# Mutating a minibinder against NAD(P)H-hydrate epimerase

A helical glutamate stands out on this face of NAD(P)H-hydrate epimerase from Planctomycetota, an acidic side chain against which the starting 77-residue minibinder rests several greasy ones.

Target sequence: MRTLTRAQARAHDAHCIEVLGMPRLLLMENAASAVAREVLLVADRHVGEIVIVCGEGDNGGDGFAIARHLCAAGRSVRVATIGEPRGDAARTMAHIARSMGLPVTAFTPVEPPRAPGIVVDALLGTGCDRAVVGRHREAIEWMNGCGAPIVSVDLPSGIDADTGQPHGCAVRAALTVTFVAPKAGFEAAARWLGAVVVAGIGAPAPQ

Starting binder: MDYYEIVLYIEKPEDSSHLADPRFSEALYDQLMEAYNAGEESAVVELEFDGRLYRFEARFETINGKPVIVATMERVR

Predicted complex (target, then binder):
């Protein structure tokens, strides 16, 4: 089974977008569809709100798109945000979610009145390369402490994609849905990953 | 939850609803680790969860010098 470093994963995305002409929004939609499928299967067993924790990057964009799929499937969903979406694709997905009337609020570390049924970790992806502090750390601690199973998008937030080591803290996922291929650091990260599913995104295999 | 010491990859065609439930995924992992620790090169595990029977065919592989488990999932009934 081939693994990808952070640089190789970035190069694969760039190849799909820049050489093959696949818009980032297309890749994001396919990634979100794959994760939403996994979450819907789990949600049949977990009564309660699905909470999606979205960061500012493309991992957060995936999170907004996942929320849309879950809402469209009739699930009770809300999004808790850390910062505002940066890239065009992420901003588009956030705009659509808000336009549909999905509850989108800034993350606070205050424990909710009742535990979520499921948490989707869309906070940090392969771009995590330095110590996790501030609101990002608080969000990771909240997710780990809320009592719900966590599904991590691409990799558990706080894990270095190359080394598998946490940058000070990391999400402890029950399930990680990673795109295209496992990351180079995964073998050192078993205690954080839970079970791992490698999802295709409708793109060719990495070069 | 520092449950997994070896990465468990799940290859699945259809119904994966129980994988995010730690009771299911950890029960699978425990049975696969029993076979791994016995020195087997592969294992077959069947698990019943919530009235559904699942079959896993697993192989024990090495990636970057570290052991991993790769299990193909099938719903039997």
């Amino acid at each position: 089974m081939r693994t990808l470093t952070r640089a190789q994963a970035r190069a694969h995305d760039a190849h799909c977008i820049e050489v093959l002409g696949m818009p980032r929004l297309l890749l994001m939609e396919n990634a979100a569809s794959a994760v939403a499928r996994e979450v819907l299967l789990v949600a049949d067993r977990h009564v309660g709100e699905i909470v999606i924790v979205c960061g500012e990057g493309d991992n957060g964009g995936d999170g907004f798109a996942i929320a849309r799929h879950l809402c469209a499937a009739g699930r009770s969903v809300r999004v808790a945000t850390i910062g505002e979406p940066r890239g065009d694709a992420a901003r588009t997905m956030a705009h659509i979610a808000r336009s549909m009337g999905l509850p989108v609020t800034a993350f606070t570390p205050v424990e909710p009145p009742r535990a979520p049924g499921i948490v989707v970790d869309a906070l940090l992806g392969t771009g995590c390369d330095r110590a996790v502090v501030g609101r990002h750390r608080e969000a990771i601690e909240w997710m780990n402490g809320c009592g719900a199973p966590i599904v991590s998008v691409d990799l558990p937030s706080g894990i270095d994609a190359d080394t598998g080591q946490p940058h000070g803290c990391a999400v402890r996922a029950a399930l990680t849905v990673t795109f295209v291929a496992p990351k180079a650091g995964f073998e050192a990260a078993a205690r954080w990953l839970g079970a791992v599913v490698v999802a295709g995104i409708g793109a060719p295999a990495p070069q | 939850m520092d449950y997994y010491e070896i990465v468990l990859y799940i290859e699945k065609p259809e119904d994966s609803s129980h994988l995010a439930d730690p009771r299911f995924s950890e029960a699978l992992y425990d049975q696969l680790m029993e076979a791994y620790n016995a020195g087997e090169e592969s294992a077959v595990v069947e698990l019943e969860f919530d009235g559904r029977l699942y079959r896993f065919e697993a192989r024990f592989e090495t990636i970057n010098g570290k052991p991993v488990i790769v299990a193909t999932m099938e719903r039997v009934r």

That residue is the target's Glu187. Nearby, the binder's first strand pairs with the target's backbone at Val196, and the following loop crosses the target helix bearing Glu38 and Arg45.

All structures and outcomes here come from computed models, not measurements. Each candidate is compared with the template, the best design so far.

## H18A and A20F

Is predicted binding worse or better with H18A and A20F? Worse. In the binder's loop, Ala18 loses the histidine's packing against target Arg45, while Phe20 adds target Ala174 to its neighbours Val42 and Leu175. The binder shifts, breaking its Tyr4 backbone hydrogen bond to target Arg191. Either mutation could be responsible.

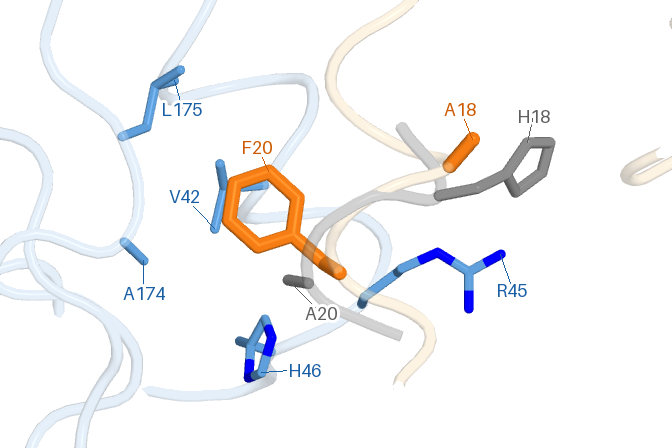
A20F and H18A near target Val42, Arg45 and Leu175, with the old binder laid onto the new pose, old side chains gray, new ones orange and target residues blue. Each close-up shows one of several predicted models, with close polar atoms joined by dashes; only those that persist from model to model count as bonds in the text.

## V7K and F49D

Is the V7K/F49D candidate modelled to bind more strongly or more weakly? Much more weakly, with no reliable placement. The template's Val7 rests on target Glu187, Ala190 and Leu193, a partly greasy patch that may reject lysine. Binder Phe49 has no lasting target contact, but aspartate could destabilise its strand.

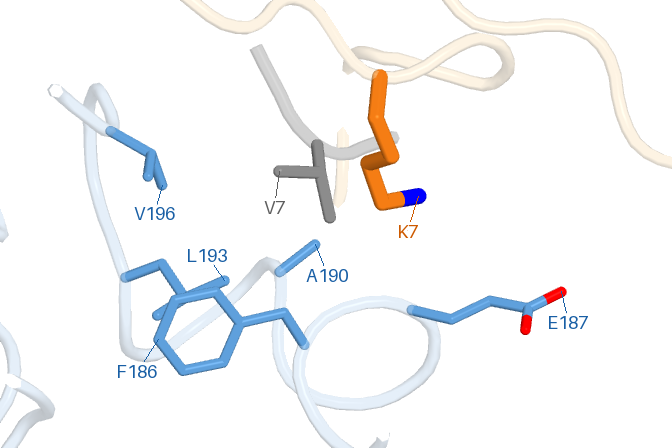
V7K near target Glu187, Ala190 and Leu193.

## K12Q and S16T

Do K12Q and S16T favour or disfavour predicted complex formation? They favour it, and both enter the template. Binder Thr16 keeps serine's hydrogen bond to target Glu38, and its extra methyl may steady the loop. Position 12 has no persistent contact either way. Binder Arg52 gains a salt bridge to target Asp44, but the credit cannot be assigned.

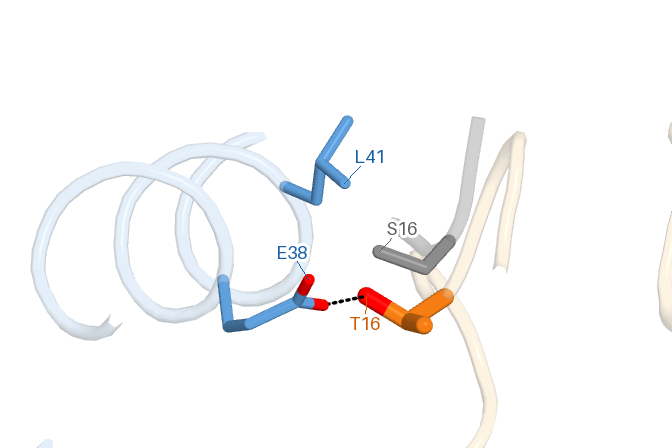
S16T beside target Glu38 and Leu41.

## E5D, D50E and V70T

Do E5D, D50E and V70T make the binder less effective in the model? Yes, less effective. Binder position 5 still grazes target Ala190, and Glu50 preserves the salt bridge to target Arg45. Thr70, however, only brushes target Met1, where valine sits snugly. A hydroxyl may suit that greasy partner poorly, though V70T is not isolated.

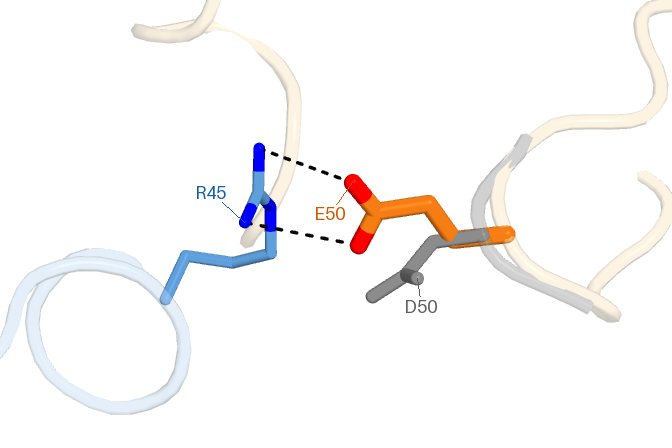
D50E beside target Arg45.

## D2P, R52A and K66R

Is the D2P/R52A/K66R candidate a predicted improvement or regression? An improvement, and it becomes the template. Binder Arg66 extends lysine's packing on target Glu187 to Ala188. Ala52 gives up the salt bridge to target Asp44 but removes a positive charge near target Arg45. Position 2 stays out of steady contact. Elsewhere, binder Tyr3 and Tyr9 gain hydrogen bonds to target Arg191 and Glu187 respectively. Broader packing and less repulsion may both help.

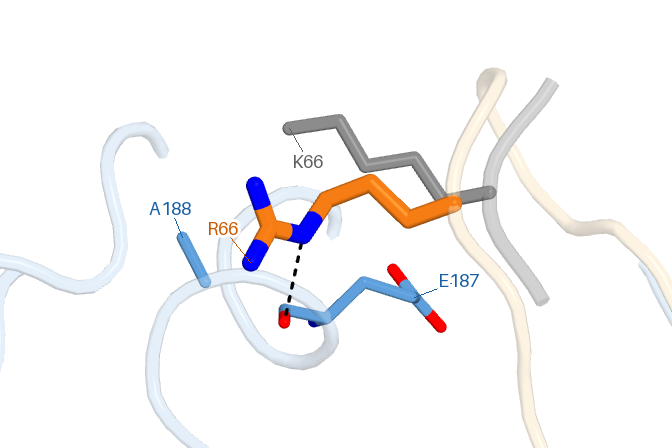
K66R beside target Glu187 and Ala188.

## Y4E, E11P and F49Q

Are Y4E, E11P and F49Q together predicted to be beneficial, detrimental or neutral? Strongly detrimental. The template's Tyr4 lies on target Ala190 and Gly194, whose small size suits a flat ring, and its backbone bonds to target Arg191. Glutamate loses that hold, and binder Tyr3 also releases Arg191. Binder Pro11 merely skims target Val198, while position 49 stays unengaged.

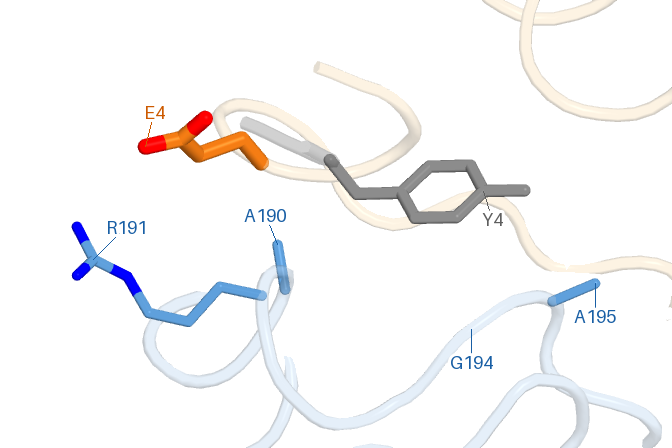
Y4E near target Ala190, Arg191 and Gly194.

## V7A

Is computed binding worse or better with V7A? Neither; it is about unchanged, and the template keeps valine. Alanine only brushes target Glu187, Ala190 and Leu193, so valine's closer packing apparently contributes little.

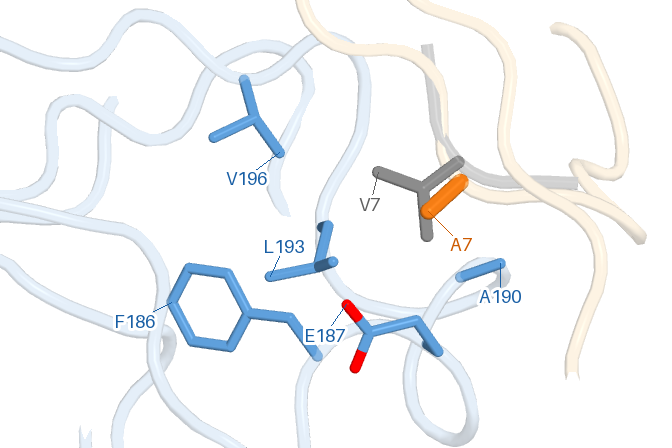
V7A near target Glu187, Ala190 and Leu193.

## E5K, P13L and N64L

Should E5K, P13L and N64L give stronger or weaker predicted binding? Far weaker, leaving no trustworthy pose. In the template, Glu5 grazes target Ala190, Pro13 packs against target Val197 and bonds through its backbone to target Arg37, and Asn64 hydrogen-bonds to target Thr3. Leucine supplies neither proline's rigidity nor asparagine's amide, so several causes are plausible.

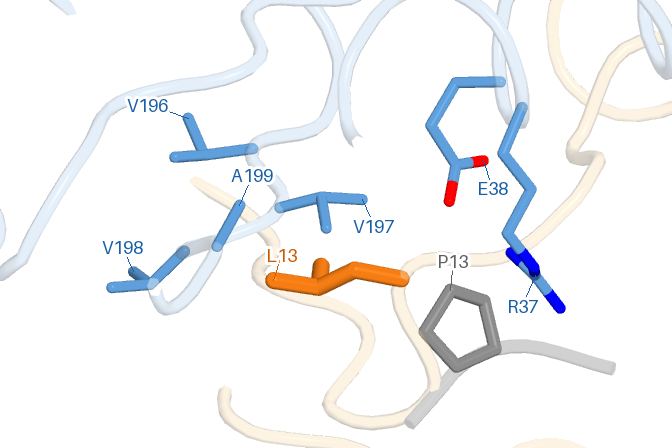
P13L near target Arg37 and Val197, with the candidate laid onto the template's pose.

## V68A

Is modelled complex formation favoured or disfavoured by V68A? Favoured, and the template adopts it. On the binder's fourth strand, alanine eases away from target Glu187. Binder Tyr9 now packs against that glutamate, and binder Asn64 bonds to the backbone of target Ala184. Less hydrophobic bulk beside the carboxylate may let these neighbours settle.

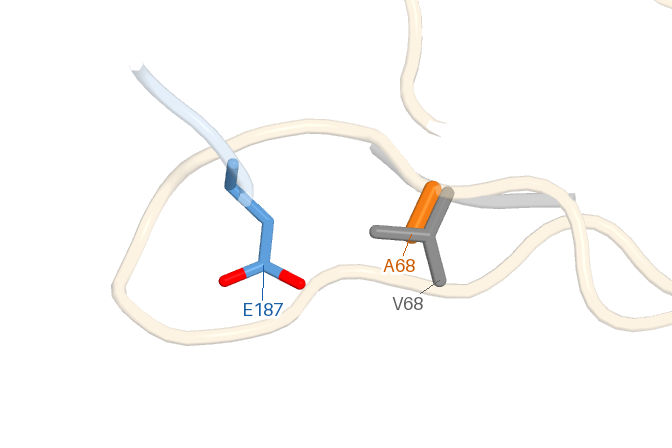
V68A beside target Glu187.

## Y4E and V7A

Do Y4E and V7A render the binder less effective, as computed? Yes. Binder Glu4 packs against target Arg191 but loses the backbone bond and tyrosine's seat on target Ala190 and Gly194. Binder Ala7 loosens from target Glu187. Since V7A is neutral on an earlier template, Y4E is the likelier cause.

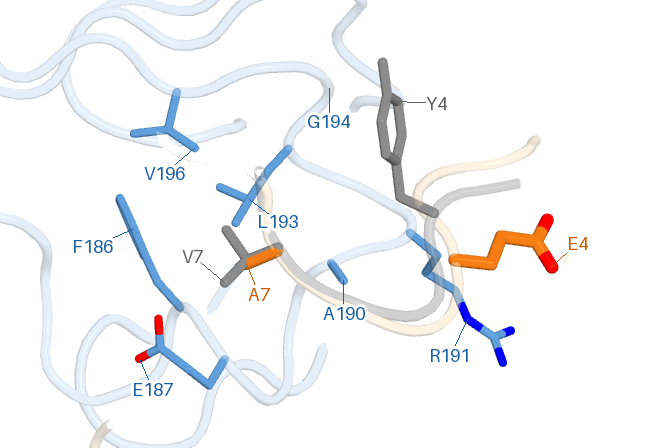
V7A and Y4E near target Glu187, Ala190 and Arg191.

## Y4E and S17G

In predicted binding, do Y4E and S17G improve on the template or regress? They regress. Binder Glu4 only skims target Ala190 and Arg191, and binder Gly17 lacks serine's packing against target Leu41. Either loss could matter.

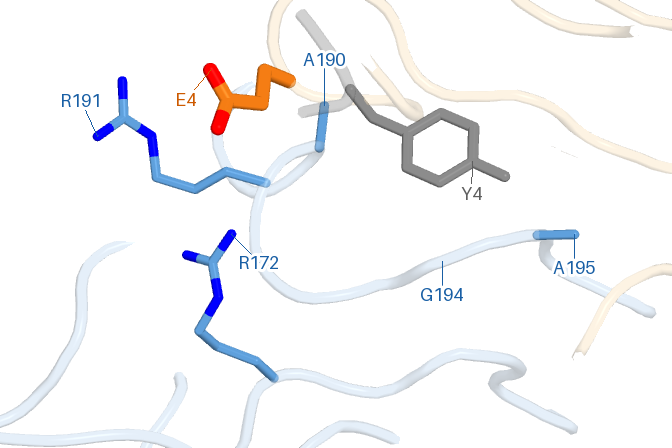
Y4E near target Ala190, Arg191 and Gly194.

## S17G

Which describes the predicted effect of S17G alone: beneficial, detrimental or neutral? Detrimental, despite a new salt bridge from binder Asp21 to target Arg45. Glycine barely reaches target Leu41 and Val42, and binder Pro13 and Ala20 lose packing too, suggesting a slacker loop.

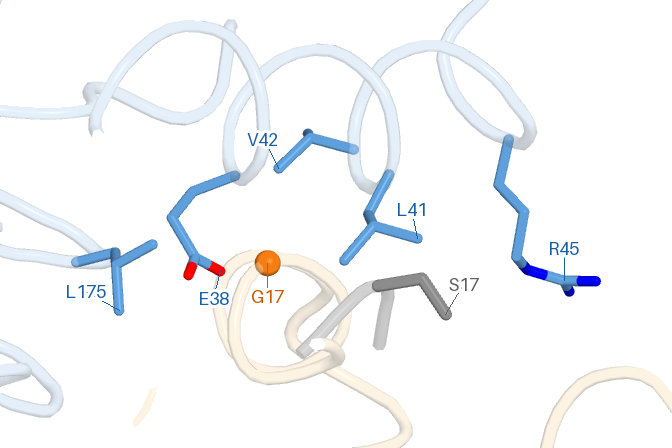
S17G near target Leu41 and Val42.

## A68P

Is expected binding worse or better with A68P? Much worse. Binder position 68 loses its light touch on target Glu187, and binder Tyr9 and Ile63 also let go of it. Proline has no backbone NH and probably distorts the strand, cancelling any advantage of being small.

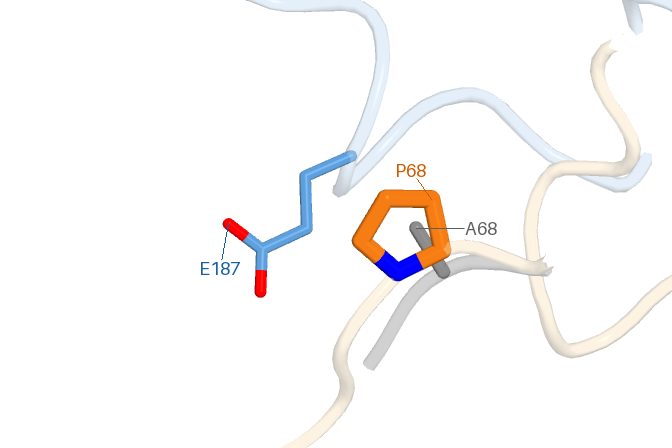
A68P near target Glu187.

## Y4E, E14P and F49Q

Stronger or weaker: how is the Y4E/E14P/F49Q candidate predicted to bind? Far weaker. Binder Pro14 gains a backbone bond to target Arg37 and replaces binder Pro13 against target Val197. But binder Tyr3 and Glu4 lose their grip around target Arg191. Gln49 makes no steady contact, though losing phenylalanine might unsettle the binder's fold.

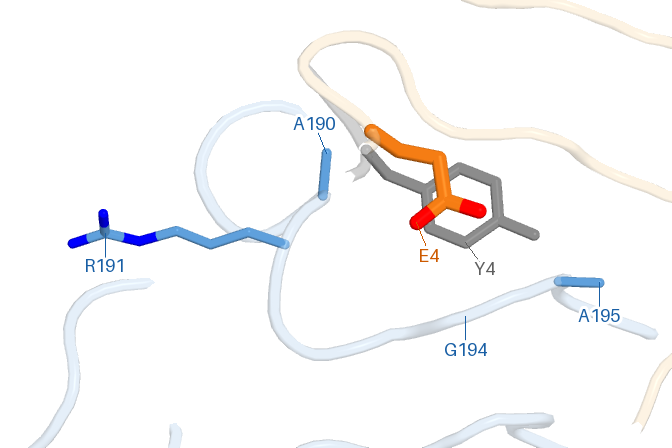
Y4E near target Ala190, Arg191 and Gly194.

## Y3F, E11P and P13S

Do Y3F, E11P and P13S favour or disfavour the modelled complex? They strongly disfavour it, and no dependable pose emerges. Phenylalanine lacks the hydroxyl that binder Tyr3 can offer target Arg191. The other mutations replace binder residues resting on target Met1 and Val197, and moving a proline may reshape the loop.

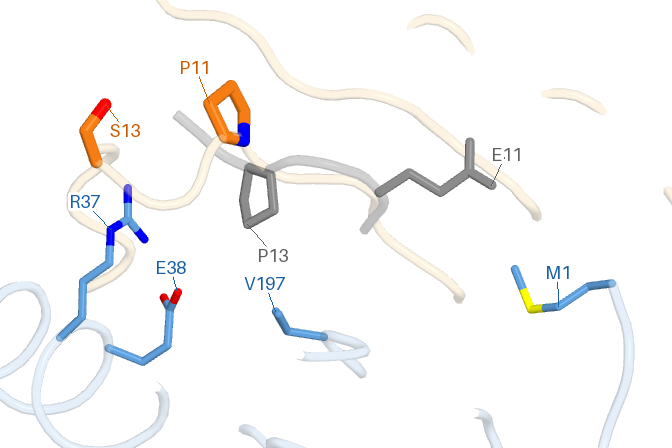
P13S and E11P near target Met1, Arg37 and Val197, with the candidate laid onto the template's pose.

## E14P

Is E14P alone expected to make the binder less effective? Yes. Glutamate grazes target Arg37, whereas proline grazes target Leu41. Binder Thr16 loses its hydrogen bond to target Glu38, which binder Ser17 takes over, and binder His18 leaves target Arg45. Proline seems to push the loop out of register.

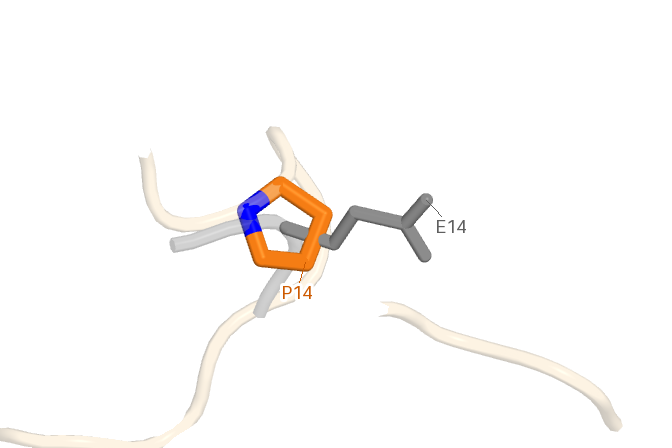
E14P, with no target residue close enough to be drawn.

## Y4E and P13S

Is the Y4E/P13S candidate a computed improvement or regression? A regression. Binder Ser13 trades packing on target Val197 for a backbone bond to target Arg37. Binder Glu4 touches target Arg191, but the hydrogen bonds from positions 3 and 4 disappear. Opposite charge apparently cannot replace the ring.

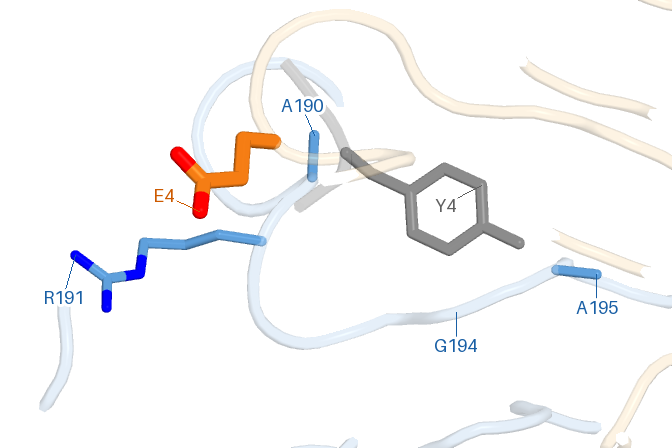
Y4E near target Ala190, Arg191 and Gly194.

## E11P

Is E11P alone beneficial, detrimental or neutral in the prediction? Severely detrimental. Glutamate packs against target Met1, while proline only brushes Met1 and Val198. The binder shifts, losing hydrogen bonds to target Arg191 and Ala184. Position 11 directly follows the paired strand, where proline probably strains the backbone. This could also account for the earlier E11P combinations.

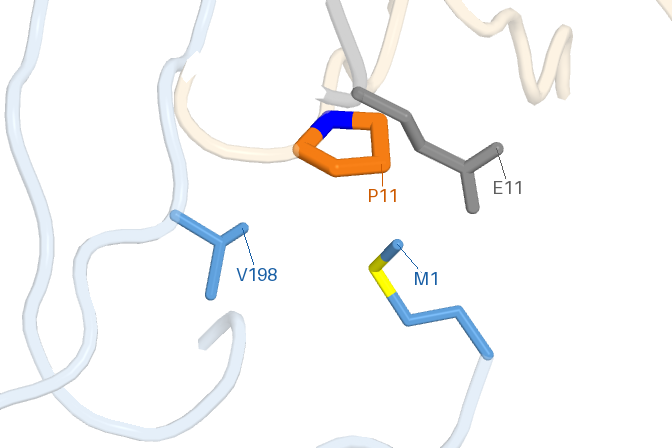
E11P near target Met1 and Val198.

## What the target wants

The best design carries D2P, K12Q, S16T, R52A, K66R and V68A, and its predicted binding is far better than the starting binder's.

Final binder: MPYYEIVLYIEQPEDTSHLADPRFSEALYDQLMEAYNAGEESAVVELEFDGALYRFEARFETINGRPAIVATMERVR

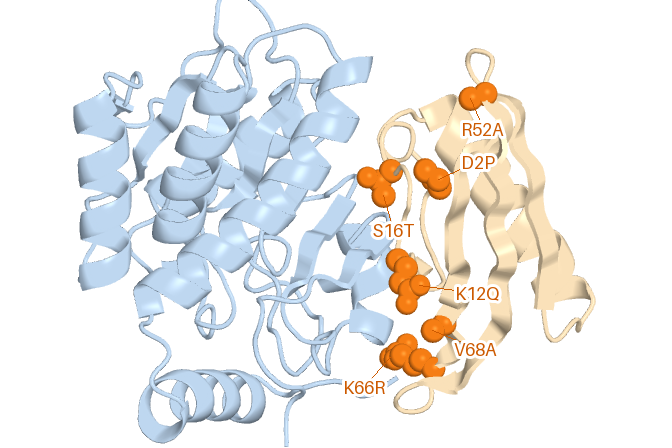
The final complex, with the target pale blue, the binder pale orange and mutated side chains as orange spheres.

The predictions favour a binder whose Leu8 and Ile10 pair backbone to backbone with target Val196. Around target Glu187, they favour a hydrogen-bonding Tyr9, a long basic Arg66 and a small Ala68, with valine or alanine tolerated at position 7. Binder Tyr3 and Tyr4 hold the target's Arg191 region, and hydrophobic Ile63 and Val70 cover target Met1. In the binder's loop, Pro13 meets target Val197, Thr16 offers a hydroxyl to target Glu38, and Ser17 and His18 rest on target Leu41 and Arg45.

The clearest things to avoid, by these predictions, are proline at binder positions 11, 14 and 68 and glycine at 17. Glutamate at 4 and polar replacements for Phe49 also look unfavourable, although they appear only alongside other mutations.